# Mutating an antibody Fv against a DUF2442 protein

The starting design is an antibody Fv set against a DUF2442 domain-containing protein from Selenomonadaceae. Nothing here is measured in a lab: the structures are predicted, and each effect is judged by the prediction's interface score.

Target sequence (possibly one domain of the protein): MRIHPIAVKPLSNYILSVTFSNGEHRHFDVKPYLDIPFFTPLKNMEEFKQVFVNDFTVEWKNGRDIAPHELYDGSVSAPTSV

Starting design: VH: QVQLQESGPGLVKPSETLSLTCTVSGGSISKSHYYWGWIRQPPGKGLEWIGSIYYIGSTVYNPSLKSRVTISVDTSKNQFSLKMNSMTAADTAVYYCAREEYYDYYGVNRLSSSIFAYWGQGTLVTVSS VL: QSALTQPPSVSGAPGQRVAISCTGSSANIGDENDVHWYQQLPRTAPKLLIYGNDQRASGVPDRFSGSQSGTSASLVITGLQPEDEADYFCQSGHSSYREDVFGTGTKVTVL

Numbering runs sequentially along each chain. Binder residues are marked heavy-chain or light-chain, and unmarked residues belong to the target.

The heavy chain does most of the touching. In CDR-H1, heavy-chain Ser32, His33 and Tyr35 hydrogen-bond to Asp65, Asp55 and His69, respectively. In CDR-H2, heavy-chain Tyr54 and Tyr55 also bond to Asp65, while the loop lies against Phe38, Phe39, Phe56, His69 and Glu70. Heavy-chain Glu100 and light-chain Asp100 form salt bridges with Arg2, and light-chain Arg98 forms one with Asp73.

## 1. Heavy-chain Ser113Asp

This CDR-H3 mutation is computed to be favorable. Both side chains only graze Met1, so the contacts do not explain the gain, though a carboxylate may suit the positive surroundings of the target's N-terminus and Arg2. The mutation is kept.

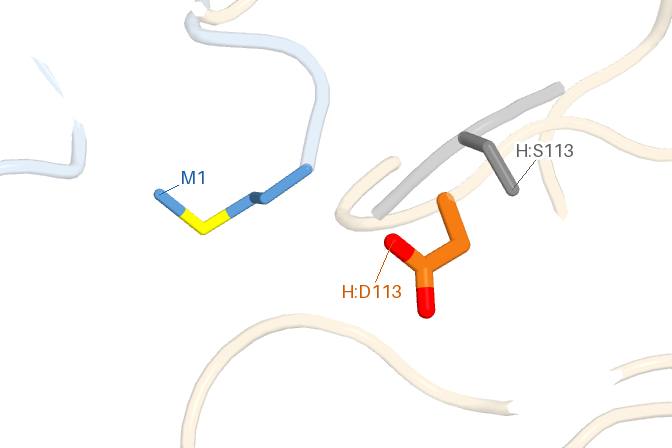
Heavy-chain Ser113Asp beside Met1, with the old side chain gray, the new one orange and the target's residues blue. Dashes in these pictures mark polar contacts in a single prediction; the text counts only contacts that most of the models share.

## 2. Heavy-chain Tyr102Asn, light-chain His94Ile and Tyr97Asp

These CDR-H3 and CDR-L3 mutations make a design far inferior by the score, with no reliable pose. Heavy-chain Tyr102 had hydrogen-bonded to Arg2 and rested against it and Phe56. Light-chain Tyr97 had touched Ile3, while light-chain His94 had no stable contact. Losing two contacting rings plausibly matters, but the three effects cannot be separated.

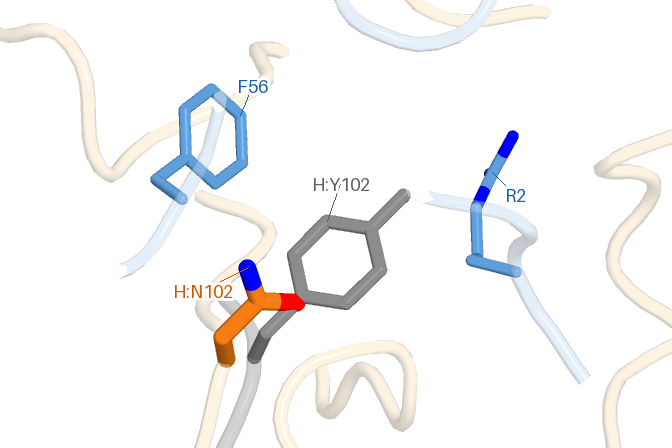
Heavy-chain Tyr102Asn near Arg2 and Phe56, overlaid on the earlier design's pose.

## 3. Heavy-chain Tyr54Arg and Tyr55Ser, light-chain Tyr97Leu

The combination is computed to be strongly unfavorable, and its placement is uncertain. Both CDR-H2 tyrosines had bonded to Asp65, with heavy-chain Tyr54 also covering Phe56 and Ala67. Arginine could pair with an aspartate in principle, but neither it nor serine supplies an aromatic face. The CDR-L3 mutation also replaces the ring that met Ile3.

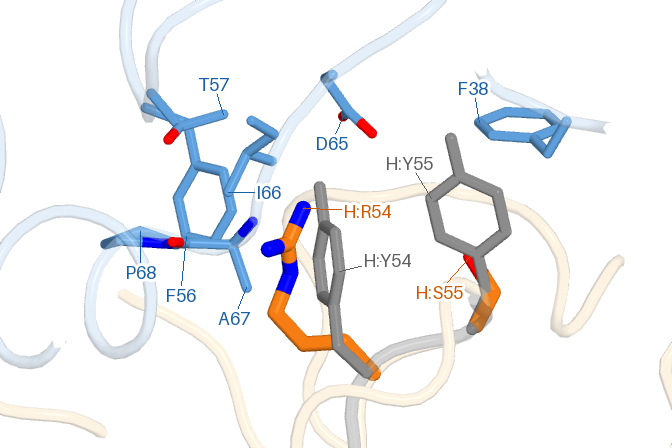
Heavy-chain Tyr54Arg and Tyr55Ser near Phe56, Asp65 and Ala67, overlaid on the earlier design's pose.

## 4. Heavy-chain Val60Ile, light-chain Asn33Ser

This pair is computed to be neutral. In CDR-H2, isoleucine leans on His69 as valine did, and in CDR-L1, serine brushes Met1 as asparagine did. Two contacts fade elsewhere without evident cost. Neither conservative mutation is kept.

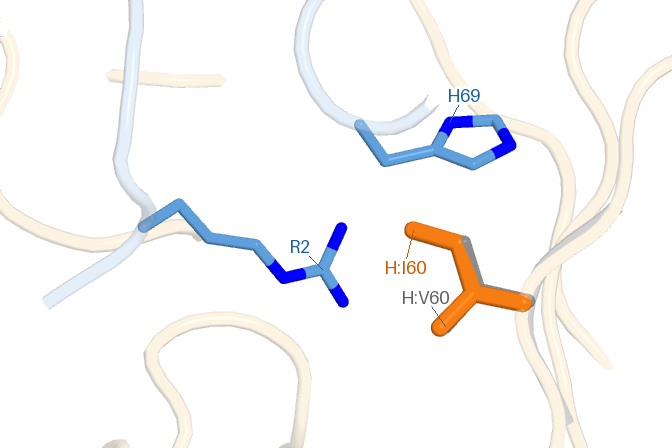
Heavy-chain Val60Ile beside Arg2 and His69.

## 5. Heavy-chain Tyr54Trp and Ser112Thr

By the score, this design is inferior to the best design so far. The CDR-H2 tryptophan still bonds to Asp65, but trades Phe56 for Thr57 and Pro68. The CDR-H3 threonine remains peripheral, near Met1, Arg2 and His4. Heavy-chain Ser32 loses its bond to Asp65, and heavy-chain His33 switches from Asp55 to Asp65, suggesting that the larger ring disturbs its neighbors.

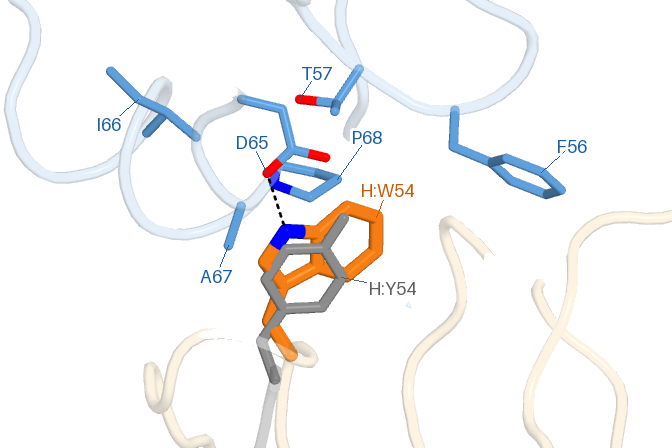
Heavy-chain Tyr54Trp among Phe56, Thr57, Asp65, Ala67 and Pro68.

## 6. Heavy-chain His33Lys and Ile56Thr, light-chain Arg98Ser

The score stays about level, and none of the three is kept. In CDR-H1, lysine turns a hydrogen bond with Asp55 into a salt bridge. In CDR-H2, threonine gives up close packing with Phe38 and Phe39, and in CDR-L3, serine drops the salt bridge to Asp73. Heavy-chain Ser58 gains a bond to His69. Gains and losses may cancel.

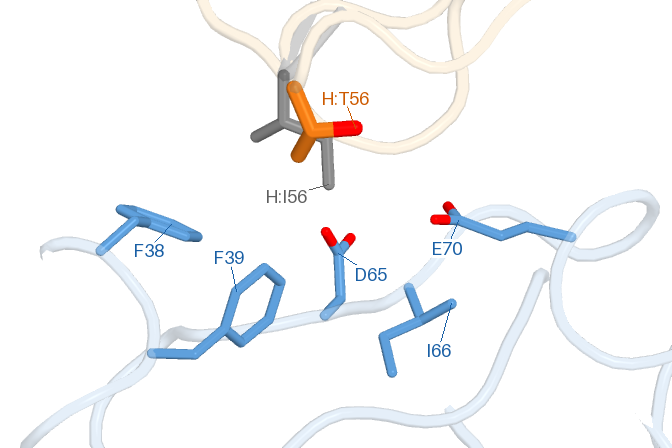
Heavy-chain Ile56Thr near Phe38, Phe39 and Glu70.

## 7. Light-chain Glu32Gly and Gly93Trp

Together these are computed to be favorable. In CDR-L1, glycine gives up only a faint touch on Met1. In CDR-L3, tryptophan reaches Arg2 from a position that had no stable contact. An indole is a good partner for arginine and is the likelier source of the gain, although neither mutation is tested alone. Both carry forward.

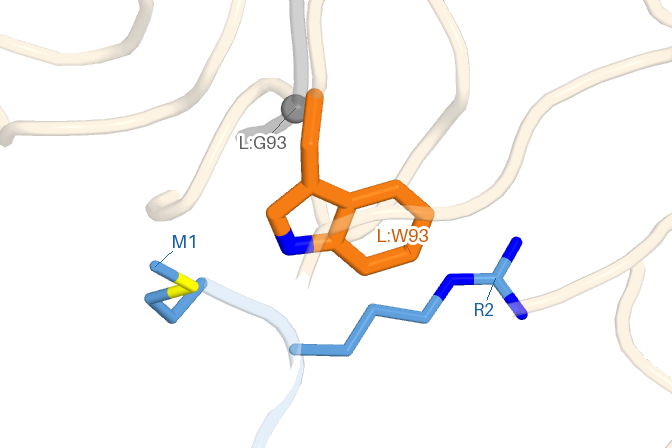
Light-chain Gly93Trp beside Met1 and Arg2.

## 8. Heavy-chain His33Lys and Arg110Tyr

This design is inferior by the score. Lysine again forms a salt bridge with Asp55 and keeps the contact with Phe56, while the CDR-H3 tyrosine loses arginine's glancing touch on Met1. These contacts leave the decline unexplained, but they show that an added salt bridge does not guarantee improvement.

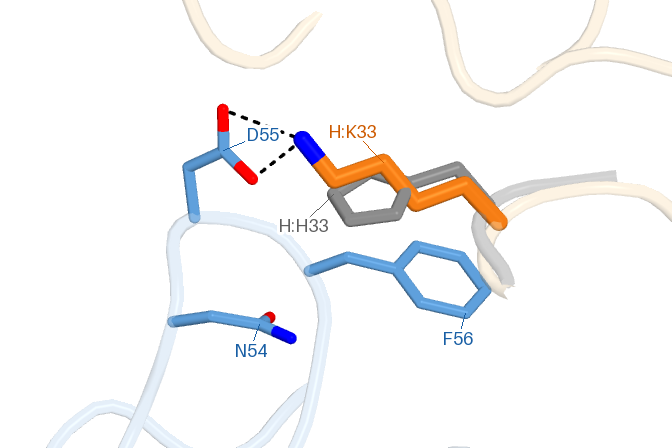
Heavy-chain His33Lys near Asn54, Asp55 and Phe56.

## 9. Heavy-chain Tyr54Asp, Tyr55Leu and Ser58Gly

These CDR-H2 mutations are computed to be highly unfavorable, leaving no dependable pose. The original side chains bonded to Asp65 and Glu70 and lay against Phe38, Phe56 and Ala67. None of the replacements offers a side-chain donor, and the new aspartate would probably be repelled by Asp65.

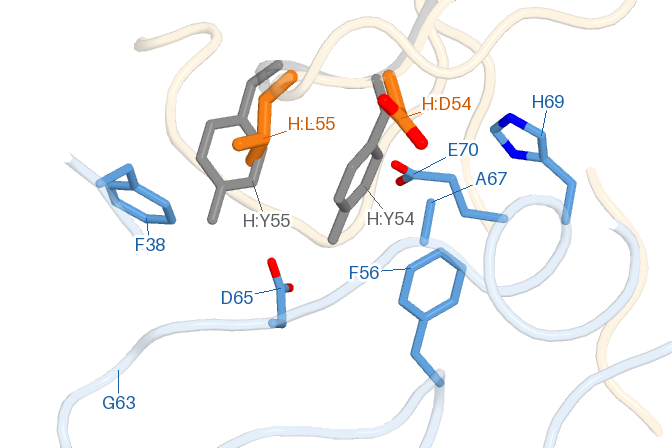
Heavy-chain Tyr54Asp and Tyr55Leu near Phe38, Phe56 and Asp65, overlaid on the earlier design's pose.

## 10. Heavy-chain Tyr54Ile and Ser58Pro, light-chain Gly32Tyr

The result is far inferior by the score, and the Fv cannot be placed with confidence. Isoleucine and proline lack the hydroxyls that bonded to Asp65 and Glu70, and proline may also distort CDR-H2. The CDR-L1 tyrosine adds bulk where glycine had no lasting contact, with unknown effect.

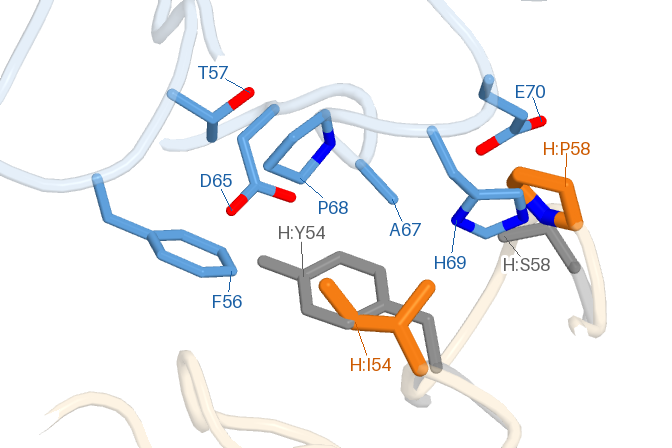
Heavy-chain Tyr54Ile and Ser58Pro near Phe56, Asp65 and Glu70, overlaid on the earlier design's pose.

## 11. Heavy-chain Tyr35Phe

This CDR-H1 mutation is computed to be unfavorable. The ring still sits against Phe56 and His69, but the hydrogen bond to His69 disappears. Since only a hydroxyl is removed, that bond very likely contributes.

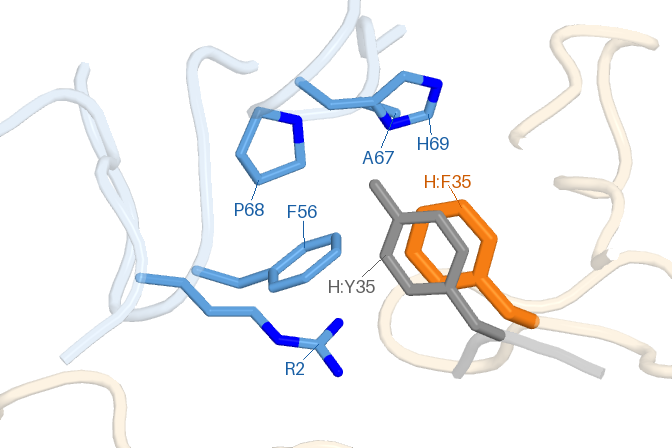
Heavy-chain Tyr35Phe beside Phe56 and His69.

## 12. Heavy-chain Asn109Ser

The score is essentially unchanged, so this CDR-H3 mutation is left behind. Asparagine had no persistent contact, and serine only skims Asp55. Contacts around Met1 and Arg2 rearrange without net benefit.

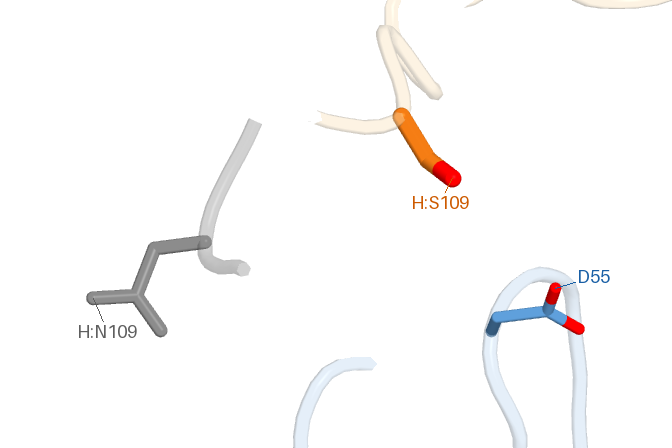
Heavy-chain Asn109Ser near Asp55, with the old binder overlaid on the new pose.

## 13. Heavy-chain His33Arg, Ile56Thr and Val60Asp

This design is superior by the score. The CDR-H1 arginine forms a salt bridge with Asp55 while staying against Phe56. In CDR-H2, aspartate keeps valine's contact with His69 and adds a salt bridge to Arg2, as light-chain Asp100 loses its own. Threonine again loosens the packing with Phe38 and Phe39. Better charge matching is a plausible cause, but the credit belongs to the set, and all three are kept.

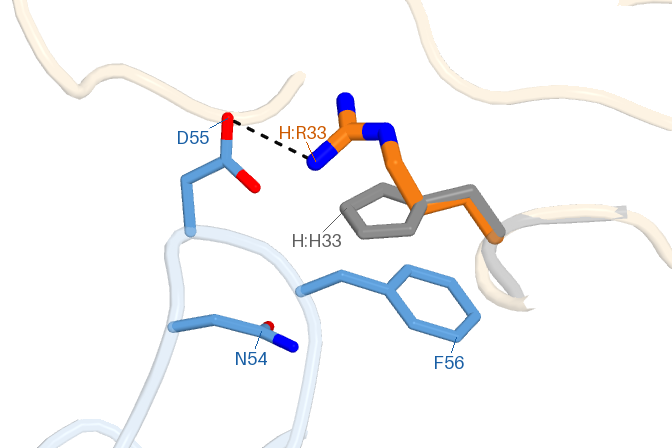
Heavy-chain His33Arg near Asn54, Asp55 and Phe56.

## 14. Heavy-chain Asp60Tyr, light-chain Arg98Phe

The pair is computed to be strongly unfavorable. Tyrosine still touches His69 and hydrogen-bonds to Arg2, but cannot form a salt bridge. Phenylalanine loses the bridge to Asp73 and finds no new partner. Heavy-chain Tyr35 also slips from Arg2, Phe56 and Pro68. Losing two charge pairs may well underlie the decline.

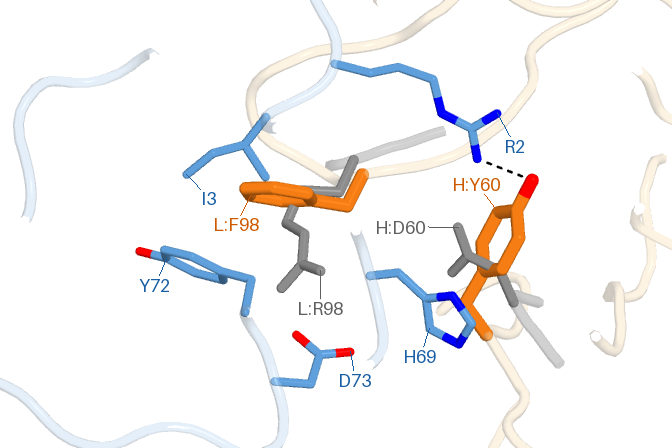
Heavy-chain Asp60Tyr and light-chain Arg98Phe near Arg2, His69 and Asp73.

## 15. Heavy-chain Tyr105Ser, light-chain Arg98Phe

By the score, this design is much inferior to the best design so far. The CDR-H3 position makes no stable contact either way, though tyrosine might support the loop. The Asp73 bridge is lost, as is the bond from heavy-chain Ser58 to Glu70. Phenylalanine is suspect because it also appears in design 14. However, design 6 loses the same bridge without net cost, so the bridge alone may not explain this.

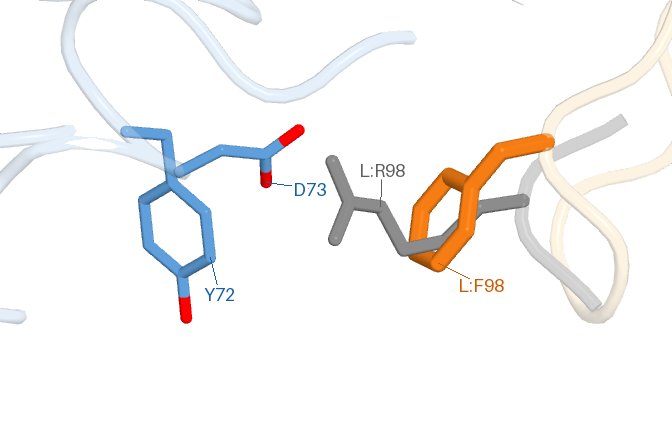
Light-chain Arg98Phe beside Tyr72 and Asp73.

## 16. Heavy-chain Asp60Gly

Alone, this mutation is computed to be highly unfavorable. Glycine loses both the Arg2 salt bridge and the contact with His69, and heavy-chain Tyr35 and Ser58 lose contacts too. This side chain evidently matters, although charge, packing and backbone flexibility all change at once.

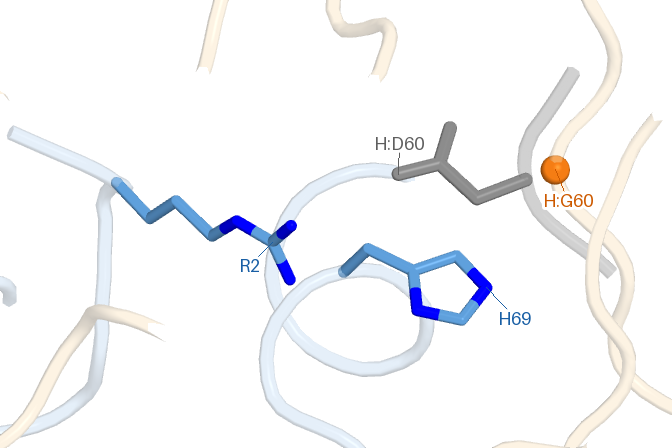
Heavy-chain Asp60Gly near Arg2 and His69.

## 17. Heavy-chain Ser32Ala and Tyr55Thr

This design is far inferior by the score. The CDR-H1 serine and CDR-H2 tyrosine both bonded to Asp65, and the tyrosine also met Phe38. Neither replacement holds a contact. Alanine has no hydroxyl, and threonine's is probably too close to the backbone to reach.

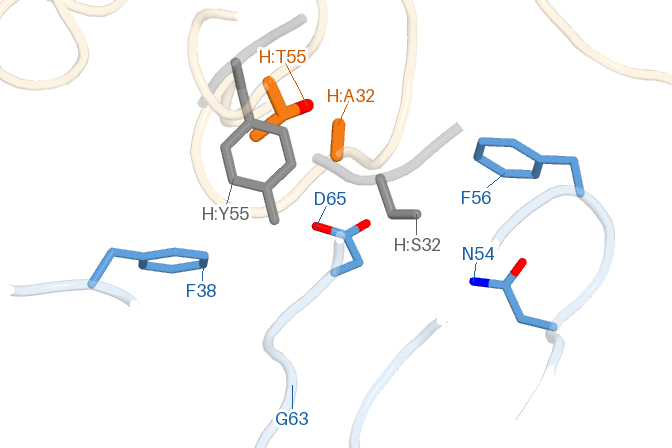
Heavy-chain Tyr55Thr and Ser32Ala near Phe38 and Asp65.

## The final design and what the target wants

Design 13 is the best overall. It carries heavy-chain His33Arg, Ile56Thr, Val60Asp and Ser113Asp, plus light-chain Glu32Gly and Gly93Trp. It is far superior to the start by the score, though its predicted interface is only moderately confident.

Final design: VH: QVQLQESGPGLVKPSETLSLTCTVSGGSISKSRYYWGWIRQPPGKGLEWIGSIYYTGSTDYNPSLKSRVTISVDTSKNQFSLKMNSMTAADTAVYYCAREEYYDYYGVNRLSDSIFAYWGQGTLVTVSS VL: QSALTQPPSVSGAPGQRVAISCTGSSANIGDGNDVHWYQQLPRTAPKLLIYGNDQRASGVPDRFSGSQSGTSASLVITGLQPEDEADYFCQSWHSSYREDVFGTGTKVTVL

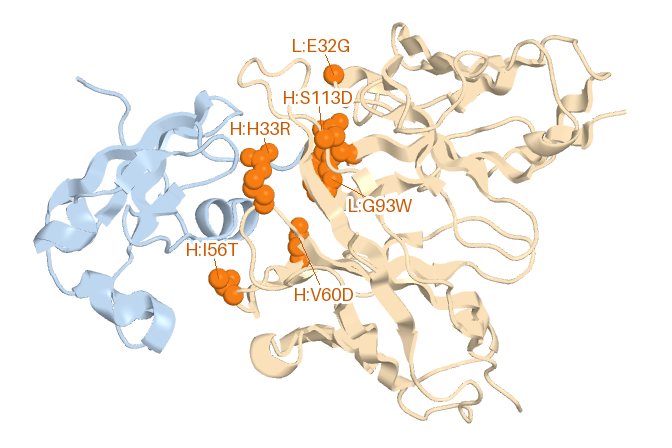
The whole final complex, with the target pale blue, the binder pale orange and side chains that differ from the start as orange spheres.

The predictions favor hydroxyls around Asp65, supplied by heavy-chain Ser32, Tyr54 and Tyr55, with the two rings also covering Phe56, Ala67 and Phe38. At His69 and Glu70, they favor the hydrogen bonds of heavy-chain Tyr35 and Ser58. Around Met1 and Arg2, they favor acids and aromatics: heavy-chain Asp60, Glu100, Tyr102 and Asp113, and light-chain Trp93. Heavy-chain Arg33 and light-chain Arg98 complement Asp55 and Asp73, though neither is tested alone.

The predictions argue against removing the hydroxyl of heavy-chain Tyr35 or the side chain of heavy-chain Asp60. They also caution against replacing heavy-chain Tyr54, Tyr55 or Tyr102, or placing phenylalanine at light-chain position 98, though that evidence comes only from combined mutations.